# Designing a nanobody against a DUF924 family protein

The target is a DUF924 family protein from Sphingomonadales, possibly a single domain of it: MSEDRRQFLYMPFMHSEALADQERSLALFATLADGKPLAFAREHHALIERFGRFPHRNAALGRETRPAEKEAVEKGADW

The starting nanobody, numbered sequentially along the chain: QVQLQESGGGLVQAGGSLRLSCAASGTIRRNDAMGWYRQAPGKEREFVATIYGDFFTLYADSVKGRFTISRDNAKNTVYLQMNSLKPEDTAVYYCAVTKDGWRPPFGEATYWGQGTQVTVSS

The predicted pose of the binder on its target:
């Protein structure tokens, strides 16, 4: 399977709000020769490690946004 | 709610080039995929290309090396640069957005454009 197809196969782990899945994401993306996908996966992992969730999803999920989450979204964590 | 508007289609000679554009209204995030599909008369709609984030790209084998997908997040716009066009590329090209763009298969987009006709004559 090509690396570009593998990247899309691994993406569900990067988008999970479960920390265990985020750890799996880092392991999977680390197998790729291109380092940019791993760097992006580390950004996702950092949000889940810090907040336990993706703050940009809070409004859609009816979740109250905490002050630190609001600040992170304003600084570009709104993917 | 996202609305998609394609442009850039037309008639072109084989070997020529066209650039398709698709502007999205509404909120598109980096975690949403933007892409292109096409449908020739009498055939099923087929995947052409997708871009997720700034650099995750995937192409159908039939267009790889000839087509380039790109995205301008500030304009909520995706582009398809089509080079070395062949008569078999003749189709209606549809822009598509997939919310949570990690969900394969990419043929199940959340929003679709109306399509733009591309005709490649020999």
């Amino acid at each position: 399977m090509s690396e570009d197809r593998r990247q899309f196969l691994y993406m569900p782990f990067m988008h999970s709000e479960a920390l265990a899945d985020q750890e799996r994401s880092l392991a999977l993306f680390a197998t790729l020769a291109d380092g940019k996908p791993l760097a992006f996966a580390r950004e996702h992992h950092a949000l889940i490690e810090r907040f336990g969730r993706f703050p940009h999803r809070n409004a859609a999920l009816g979740r109250e946004t905490r002050p630190a989450e609001k600040e992170a979204v304003e600084k570009g964590a709104d993917w | 709610q996202v609305q998609l508007q394609e442009s850039g289609g037309g008639l072109v000679q084989a070997g020529g080039s066209l650039r398709l554009s698709c502007a999205a209204s509404g909120t598109i995030r980096r975690n949403d995929a933007m892409g292109w599909y096409r449908q020739a008369p009498g055939k099923e709609r087929e995947f052409v290309a997708t871009i997720y984030g700034d650099f995750f790209t995937l192409y159908a084998d039939s267009v790889k090396g000839r087509f380039t997908i790109s995205r301008d997040n500030a304009k909520n716009t995706v582009y398809l640069q089509m080079n070395s066009l062949k008569p078999e590329d003749t189709a209606v090209y549809y822009c598509a957005v997939t919310k949570d763009g990690w969900r394969p298969p990419f043929g199940e987009a959340t929003y679709w454009g109306q399509g733009t006709q591309v005709t490649v004559s020999s």

All structures and changes in binding described here are computed predictions, with no measurements to confirm them.

## CDR2 and the target surface around Phe8 and Met11

The first variant is Phe56Thr, made on the starting design, which is the initial template (the best design so far). In CDR2, Phe56 lies against the target's Gln7, Phe8, Met11, Pro37 and Phe40. The edit is predicted to destabilize the complex severely. No reliable binding pose emerges, probably because threonine has too little nonpolar surface to cover this mostly hydrophobic patch.

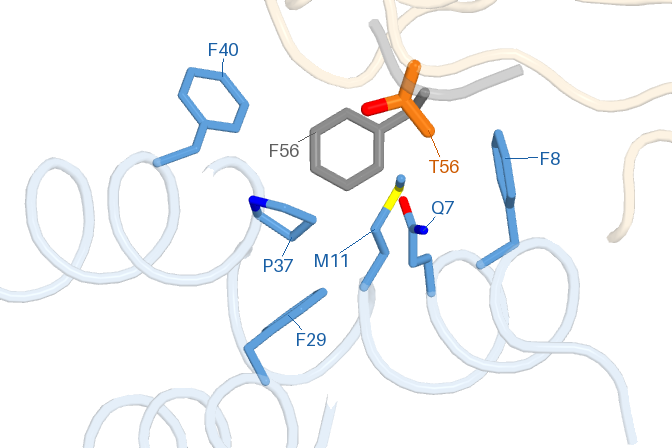
Phe56Thr laid onto the earlier pose near target Phe8, Met11 and Phe40, with the old side chain gray, the new one orange and target residues blue. Throughout, dashed lines are the polar contacts of just the one model drawn; a bond that most other predictions lack is treated as absent in the text.

Tyr52Asn replaces a CDR2 ring that contacts target Phe8, Met11, Met14 and Phe40, and that both touches and hydrogen-bonds to His15. This is expected to hurt, and the nanobody can no longer be placed with confidence. Asparagine can form hydrogen bonds, but likely lacks the reach and broad face to do both of tyrosine's jobs.

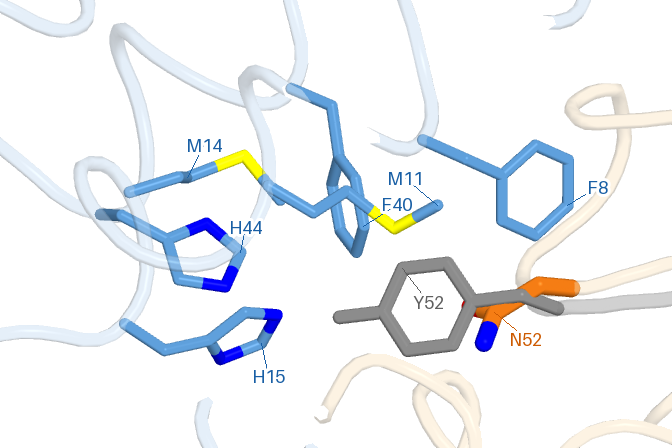
Tyr52Asn among target Phe8, Met11, Met14, His15 and Phe40.

Phe56Tyr adds a hydroxyl to the ring lying between target Gln7, Phe8, Met11, Pro37 and Phe40. It is expected to help and becomes the template. Tyr56 contacts target Asp4, Gln7 and Met11. Binder Pro104 gains target Phe8, while Thr50 and Tyr52 lose it, and Leu58 leaves target Asp4. The hydroxyl may suit the polar edge of the patch, though these contacts do not clearly explain the gain.

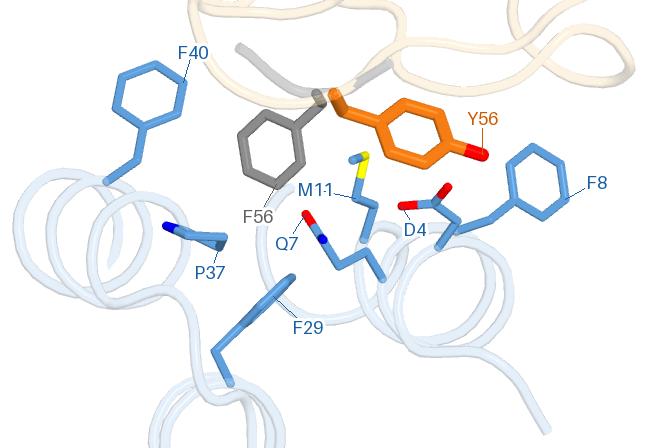
Phe56Tyr with target Asp4, Gln7, Phe8, Met11 and Phe40.

Next is Tyr56Ile + Leu58Phe + Arg103Gly. In the template, Tyr56 touches target Asp4, Gln7 and Met11, Leu58 has no lasting contact, and Arg103 in CDR3 only grazes target Phe8. Together the edits are predicted to stabilize the complex, so all three carry forward. Ile56 fits against target Gln7, Phe8, Met11 and Pro37, Phe58 covers Asp4, Arg5 and Phe8, and Gly103 stays clear. Binder Thr50, Tyr52 and Trp102 also engage target Phe8 as Pro104 lets go. Better burial of that ring is a plausible reason, but no single edit can take the credit.

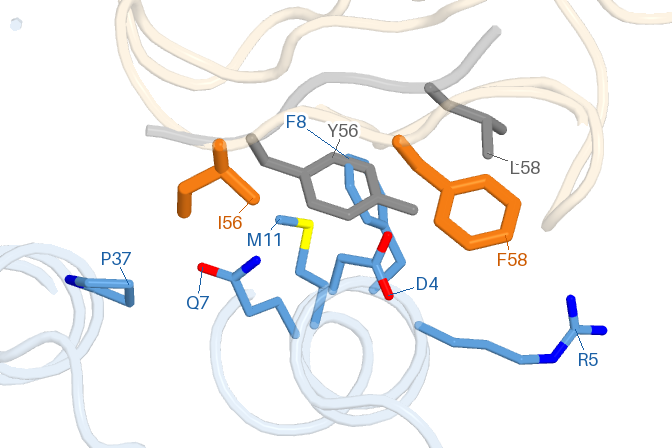
Tyr56Ile and Leu58Phe beside target Asp4, Arg5, Gln7, Phe8, Met11 and Pro37.

## Across the three binding loops

Ala109Ser changes a CDR3 residue with no persistent target contact. The predicted result is a strongly destabilized complex. Ser109 makes no steady contact either. Binder Arg30 gains a backbone hydrogen bond to target Trp79 and Asp61 a salt bridge to target Arg5, but Tyr52 and Ile56 lose target Phe8, and Arg29 loses its salt bridge to target Asp78. Any effect is presumably indirect, perhaps through loop shape.

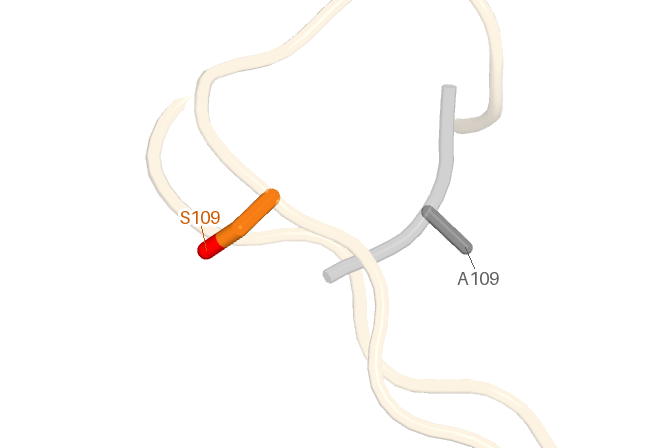
Ala109Ser, with the old binder laid onto the new pose and no target residue close enough to draw.

Asn31Ala + Phe55Met + Ile56Phe spans two loops. Asn31 in CDR1 rests on target Phe40 and Trp79 and hydrogen-bonds to target His56. Phe55 covers target Lys36, Pro37 and Phe40, and Ile56 meets Gln7, Phe8, Met11 and Pro37. The combination is expected to hurt badly and yields no dependable pose. Losing the hydrogen bond or the flat ring at 55 could be responsible. Phenylalanine at 56 was accommodated in the starting design, though with different neighbors.

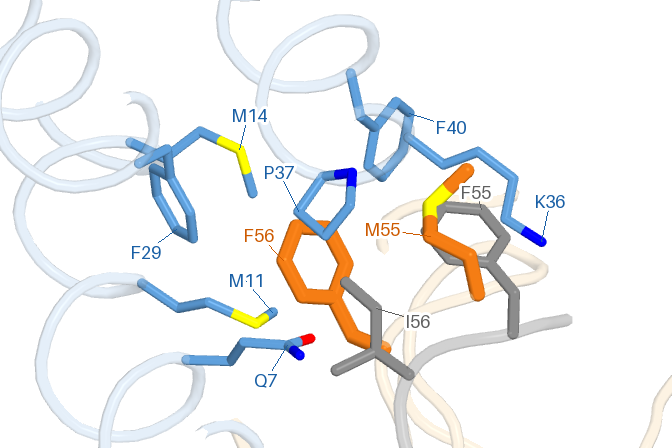
Ile56Phe and Phe55Met near target Met11, Lys36, Pro37 and Phe40.

In Met34Trp + Phe58Tyr + Phe106Gly, the original Met34 has no regular target contact, Phe58 touches target Asp4, Arg5 and Phe8, and Phe106 touches Arg5 and Phe8. This variant is predicted to destabilize the complex. Tyr58 keeps only Arg5 and Phe8, while Trp34 and Gly106 hold no contacts. Binder Tyr52 also loses target Phe8, and Arg29 loses target His56 and the Asp78 salt bridge. Removing the ring at 106 likely exposes part of Phe8, although the other edits may contribute.

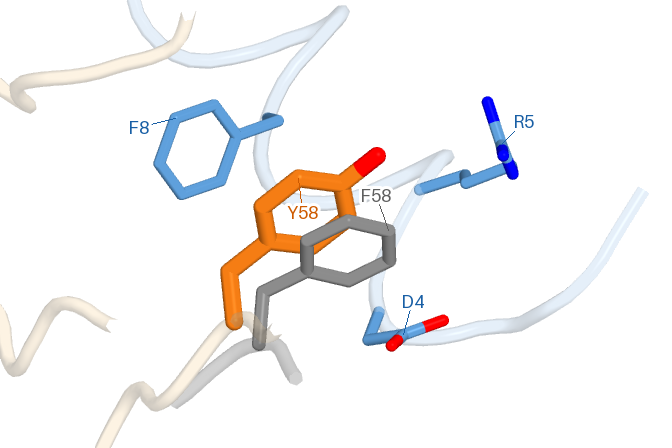
Phe58Tyr beside target Asp4, Arg5 and Phe8.

Tyr52Ser + Phe55Asp + Ile56Phe alters the CDR2 side chains that jointly cover target Phe8, Met11, Pro37 and Phe40, with Tyr52 also bonding to target His15. A large destabilization of the complex is predicted, and the pose becomes uncertain. Trading two aromatic rings for a small polar group and a charge probably suits this greasy surface poorly, but the edits cannot be judged separately.

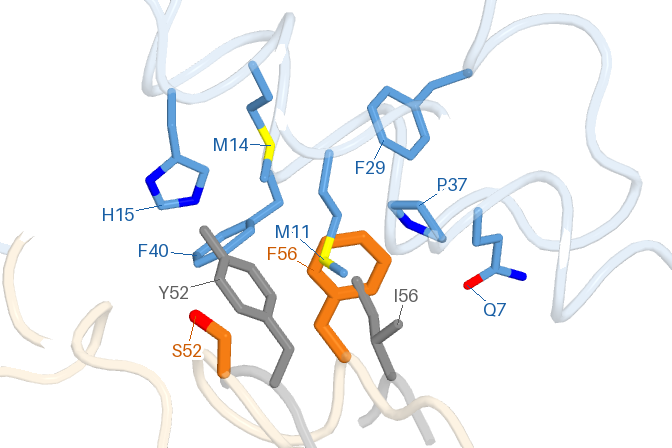
Ile56Phe and Tyr52Ser near target Met11, Met14, His15 and Phe40.

Gly101Ala adds a methyl group in CDR3, where the glycine just brushes target His15. It is expected to hurt a great deal, with no trustworthy pose to inspect. There may be no room for a side chain, or the loop may need backbone angles that glycine adopts most easily.

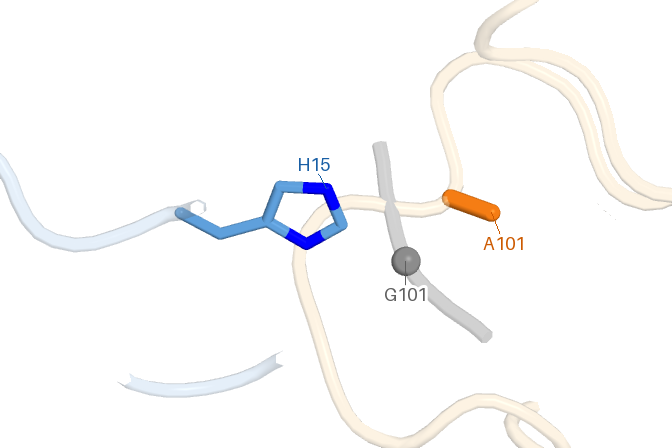
Gly101Ala next to target His15.

Tyr52Ser + Thr57Tyr + Phe58Tyr returns to CDR2. Tyr52 spans target Phe8, Met11, Met14, His15 and Phe40, binder Thr57 skims target Asp4, Gln7 and Phe8, and Phe58 lies over Asp4, Arg5 and Phe8. The set is predicted to destabilize the complex sharply and leaves the binding mode unresolved. Shrinking Tyr52 is a reasonable suspect, since Tyr52Asn alone was unfavorable, but the new tyrosines could add to the cost.

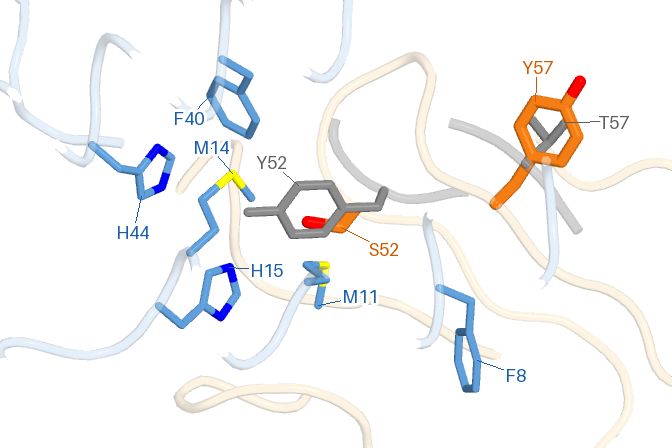
Tyr52Ser and Thr57Tyr with target Phe8, Met11, Met14, His15 and Phe40.

Phe58Trp enlarges the ring over target Asp4, Arg5 and Phe8. Expect it to hurt substantially. Trp58 reaches the same residues, yet binder Tyr52 loses target Phe8, Asp100 loses a hydrogen bond to target His15, and Trp102 loses contact with that histidine. The bulkier indole may shift the whole nanobody enough to loosen contacts elsewhere.

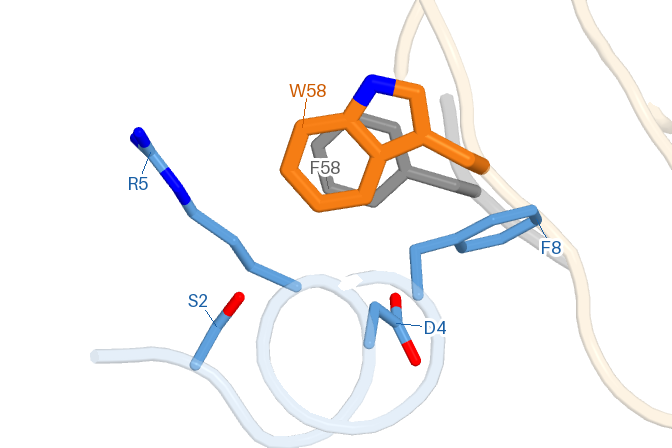
Phe58Trp against target Ser2, Asp4, Arg5 and Phe8.

Arg30Leu + Ile56Trp + Asp100His edits every loop. Arg30 leans on target Phe40 and Trp79 and forms a salt bridge with Glu43, while Ile56 occupies the patch at target Phe8 and Met11. Asp100 hydrogen-bonds to target His15 and His56 and pairs with target Arg57. The prediction is a heavily destabilized complex, without a credible pose. The edits remove charges that complement the target and may crowd position 56, and either effect could matter.

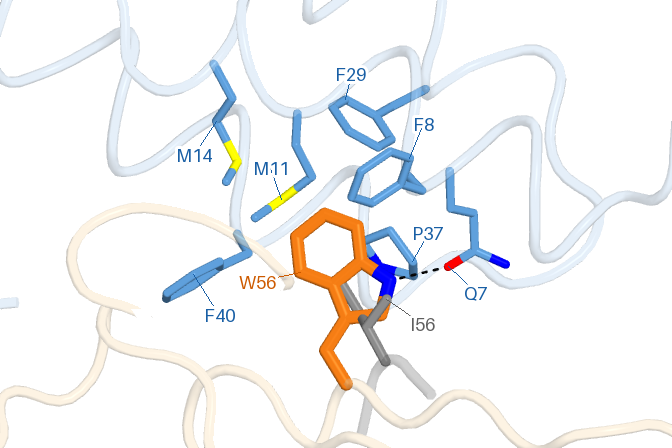
Ile56Trp among target Gln7, Phe8, Met11, Pro37 and Phe40.

Trp102Phe trims the CDR3 ring that stretches across target Phe8, Met11, Pro12 and His15. This edit is expected to hurt. Phe102 keeps Met11, Pro12 and His15 but no longer reaches Phe8, and binder Phe106 loses target Arg5. Tryptophan's extra surface seems needed to span this length of helix.

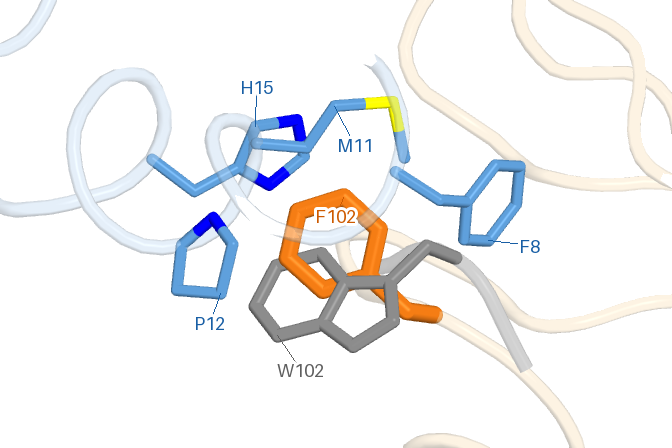
Trp102Phe along target Phe8, Met11, Pro12 and His15.

## The target's Phe40, His15 and Trp79, and the loops around them

Asn31Arg lengthens the CDR1 residue that touches target Phe40 and Trp79 and hydrogen-bonds to target His56. It is predicted to destabilize the complex considerably. Arg31 keeps a hydrogen bond to His56 and contact with Trp79, and adds a salt bridge to target Asp78 and a backbone hydrogen bond to Trp79. However, it leaves Phe40, while binder Arg29 loses target His56, and Tyr52 and Ile56 lose target Phe8. The new polar contacts apparently come at the expense of the central fit.

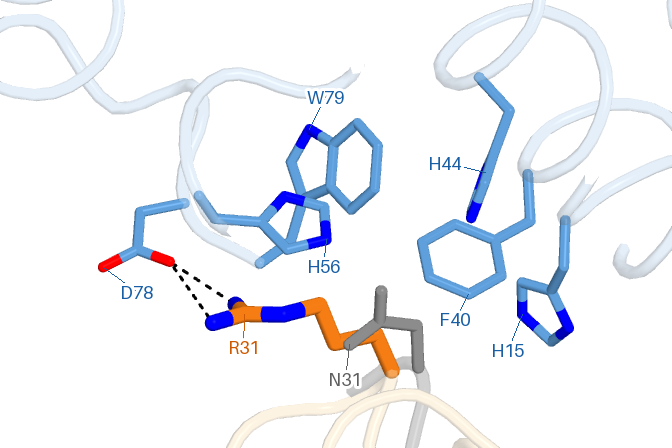
Asn31Arg near target Phe40, His56, Asp78 and Trp79.

Gly53Ala puts a methyl group on a CDR2 residue that has no stable contact with the target. The edit is predicted to stabilize the complex and joins the template. Ala53 makes only glancing contact with target Phe40, and binder Arg29 loses its salt bridge to target Asp78. The contacts say little about the gain, though alanine might stiffen the loop or fill a small gap.

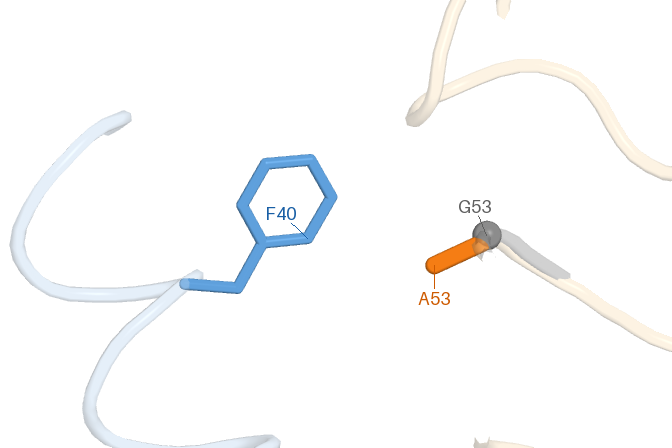
Gly53Ala beside target Phe40.

Pro104Leu swaps a CDR3 proline that makes no sustained target contact in this template. It is expected to hurt. Leu104 finds no partner either, and binder Tyr52 loses target Phe8. Proline's rigid ring may help organize the loop between binder Trp102 and Phe106.

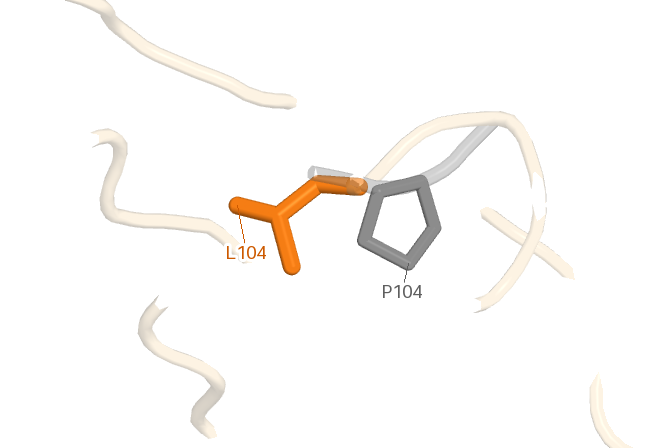
Pro104Leu, with no target residue near enough to draw.

Ala109Ser is now tried on the template containing Ala53, where Ala109 still has no lasting target contact. Again it is expected to hurt greatly. Ser109 remains off the interface, binder Tyr52 and Ile56 lose target Phe8 as before, and Arg29 loses target Trp79. The repeat suggests a structural role for this alanine, although the mechanism remains unclear.

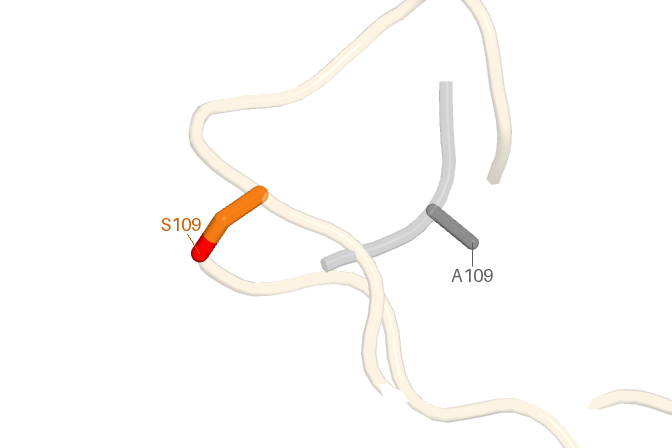
Ala109Ser with the old binder laid onto the new pose, too far from the target for any of its residues to be drawn.

Gly101Leu places a branched side chain where glycine lightly touches target His15. The edit is predicted to destabilize the complex markedly. Leu101 makes no steady contact, binder Asp100 loses its backbone and side-chain hydrogen bonds to target His15, and Trp102 loses target Pro12. Taken with Gly101Ala, this suggests that glycine lets its neighbors sit close to the helix.

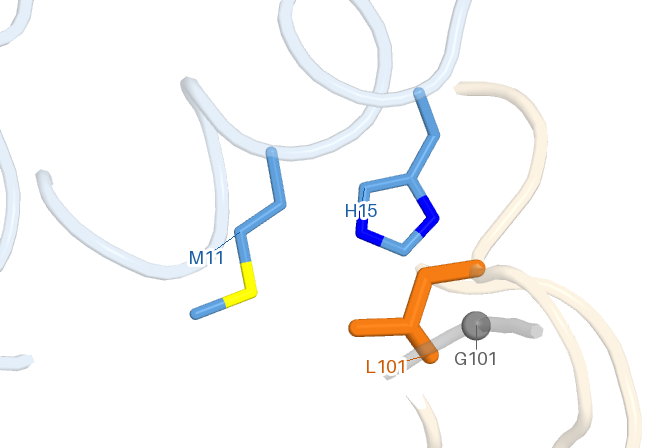
Gly101Leu near target Met11 and His15.

Asn31Ser shortens the side chain that contacts target Phe40 and Trp79 and hydrogen-bonds to target His56. This is expected to hurt severely. Ser31 holds only Trp79, with a backbone hydrogen bond to it. Binder Tyr52 loses target Phe8, and Ile56 loses both Phe8 and Met11. Since the longer arginine also left Phe40, asparagine appears to have the length needed to reach Phe40 and His56 together.

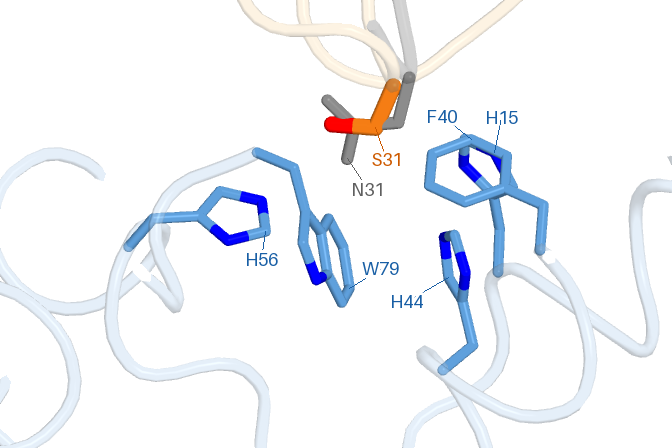
Asn31Ser among target His15, Phe40, His56 and Trp79.

## The whole interface

The best design overall carries Gly53Ala + Phe56Ile + Leu58Phe + Arg103Gly relative to the start. Together these edits are predicted to stabilize the complex greatly, and the modelled interface is confident.

Its sequence is: QVQLQESGGGLVQAGGSLRLSCAASGTIRRNDAMGWYRQAPGKEREFVATIYADFITFYADSVKGRFTISRDNAKNTVYLQMNSLKPEDTAVYYCAVTKDGWGPPFGEATYWGQGTQVTVSS

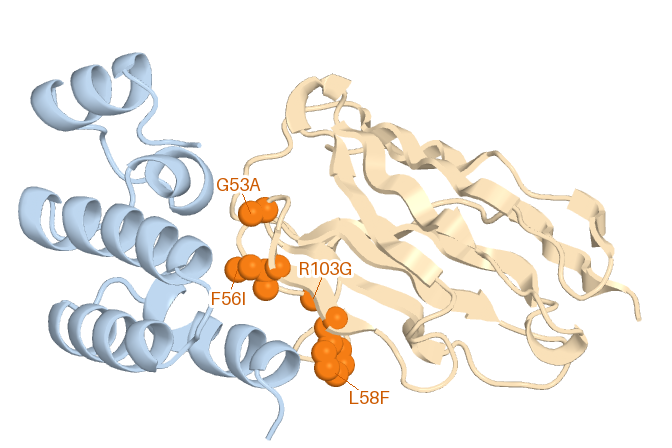
The final complex, with the target pale blue, the binder pale orange and the side chains that differ from the start as orange spheres.

The predictions favor a broad hydrophobic cover over target Phe8, Met11 and Phe40. On the binder, that means tyrosine at 52, which also hydrogen-bonds to target His15, tryptophan at 102, and phenylalanine at 55, 58 and 106. Position 56 suits a substantial, largely nonpolar side chain, with isoleucine in the best design. The support for Phe55, Ile56 and Phe106 rests on their contacts and on combined edits.

Around this core, the predictions favor well-fitted polar residues. Binder Asn31 bonds to target His56, and Asp100 to target His15, His56 and Arg57. Binder Arg30 pairs with target Glu43 and Lys64 with target Asp4, while Arg29 and Arg30 both lie against target Trp79.

Residues with little direct contact matter too, and the predictions favor Ala53, Gly101, Pro104 and Ala109 on the binder. They argue against small polar residues at 52 and 56, tryptophan at 58, a smaller ring at 102, a side chain at 101, and arginine or serine at 31. A new salt bridge at the rim is not expected to make up for a loosened hydrophobic center.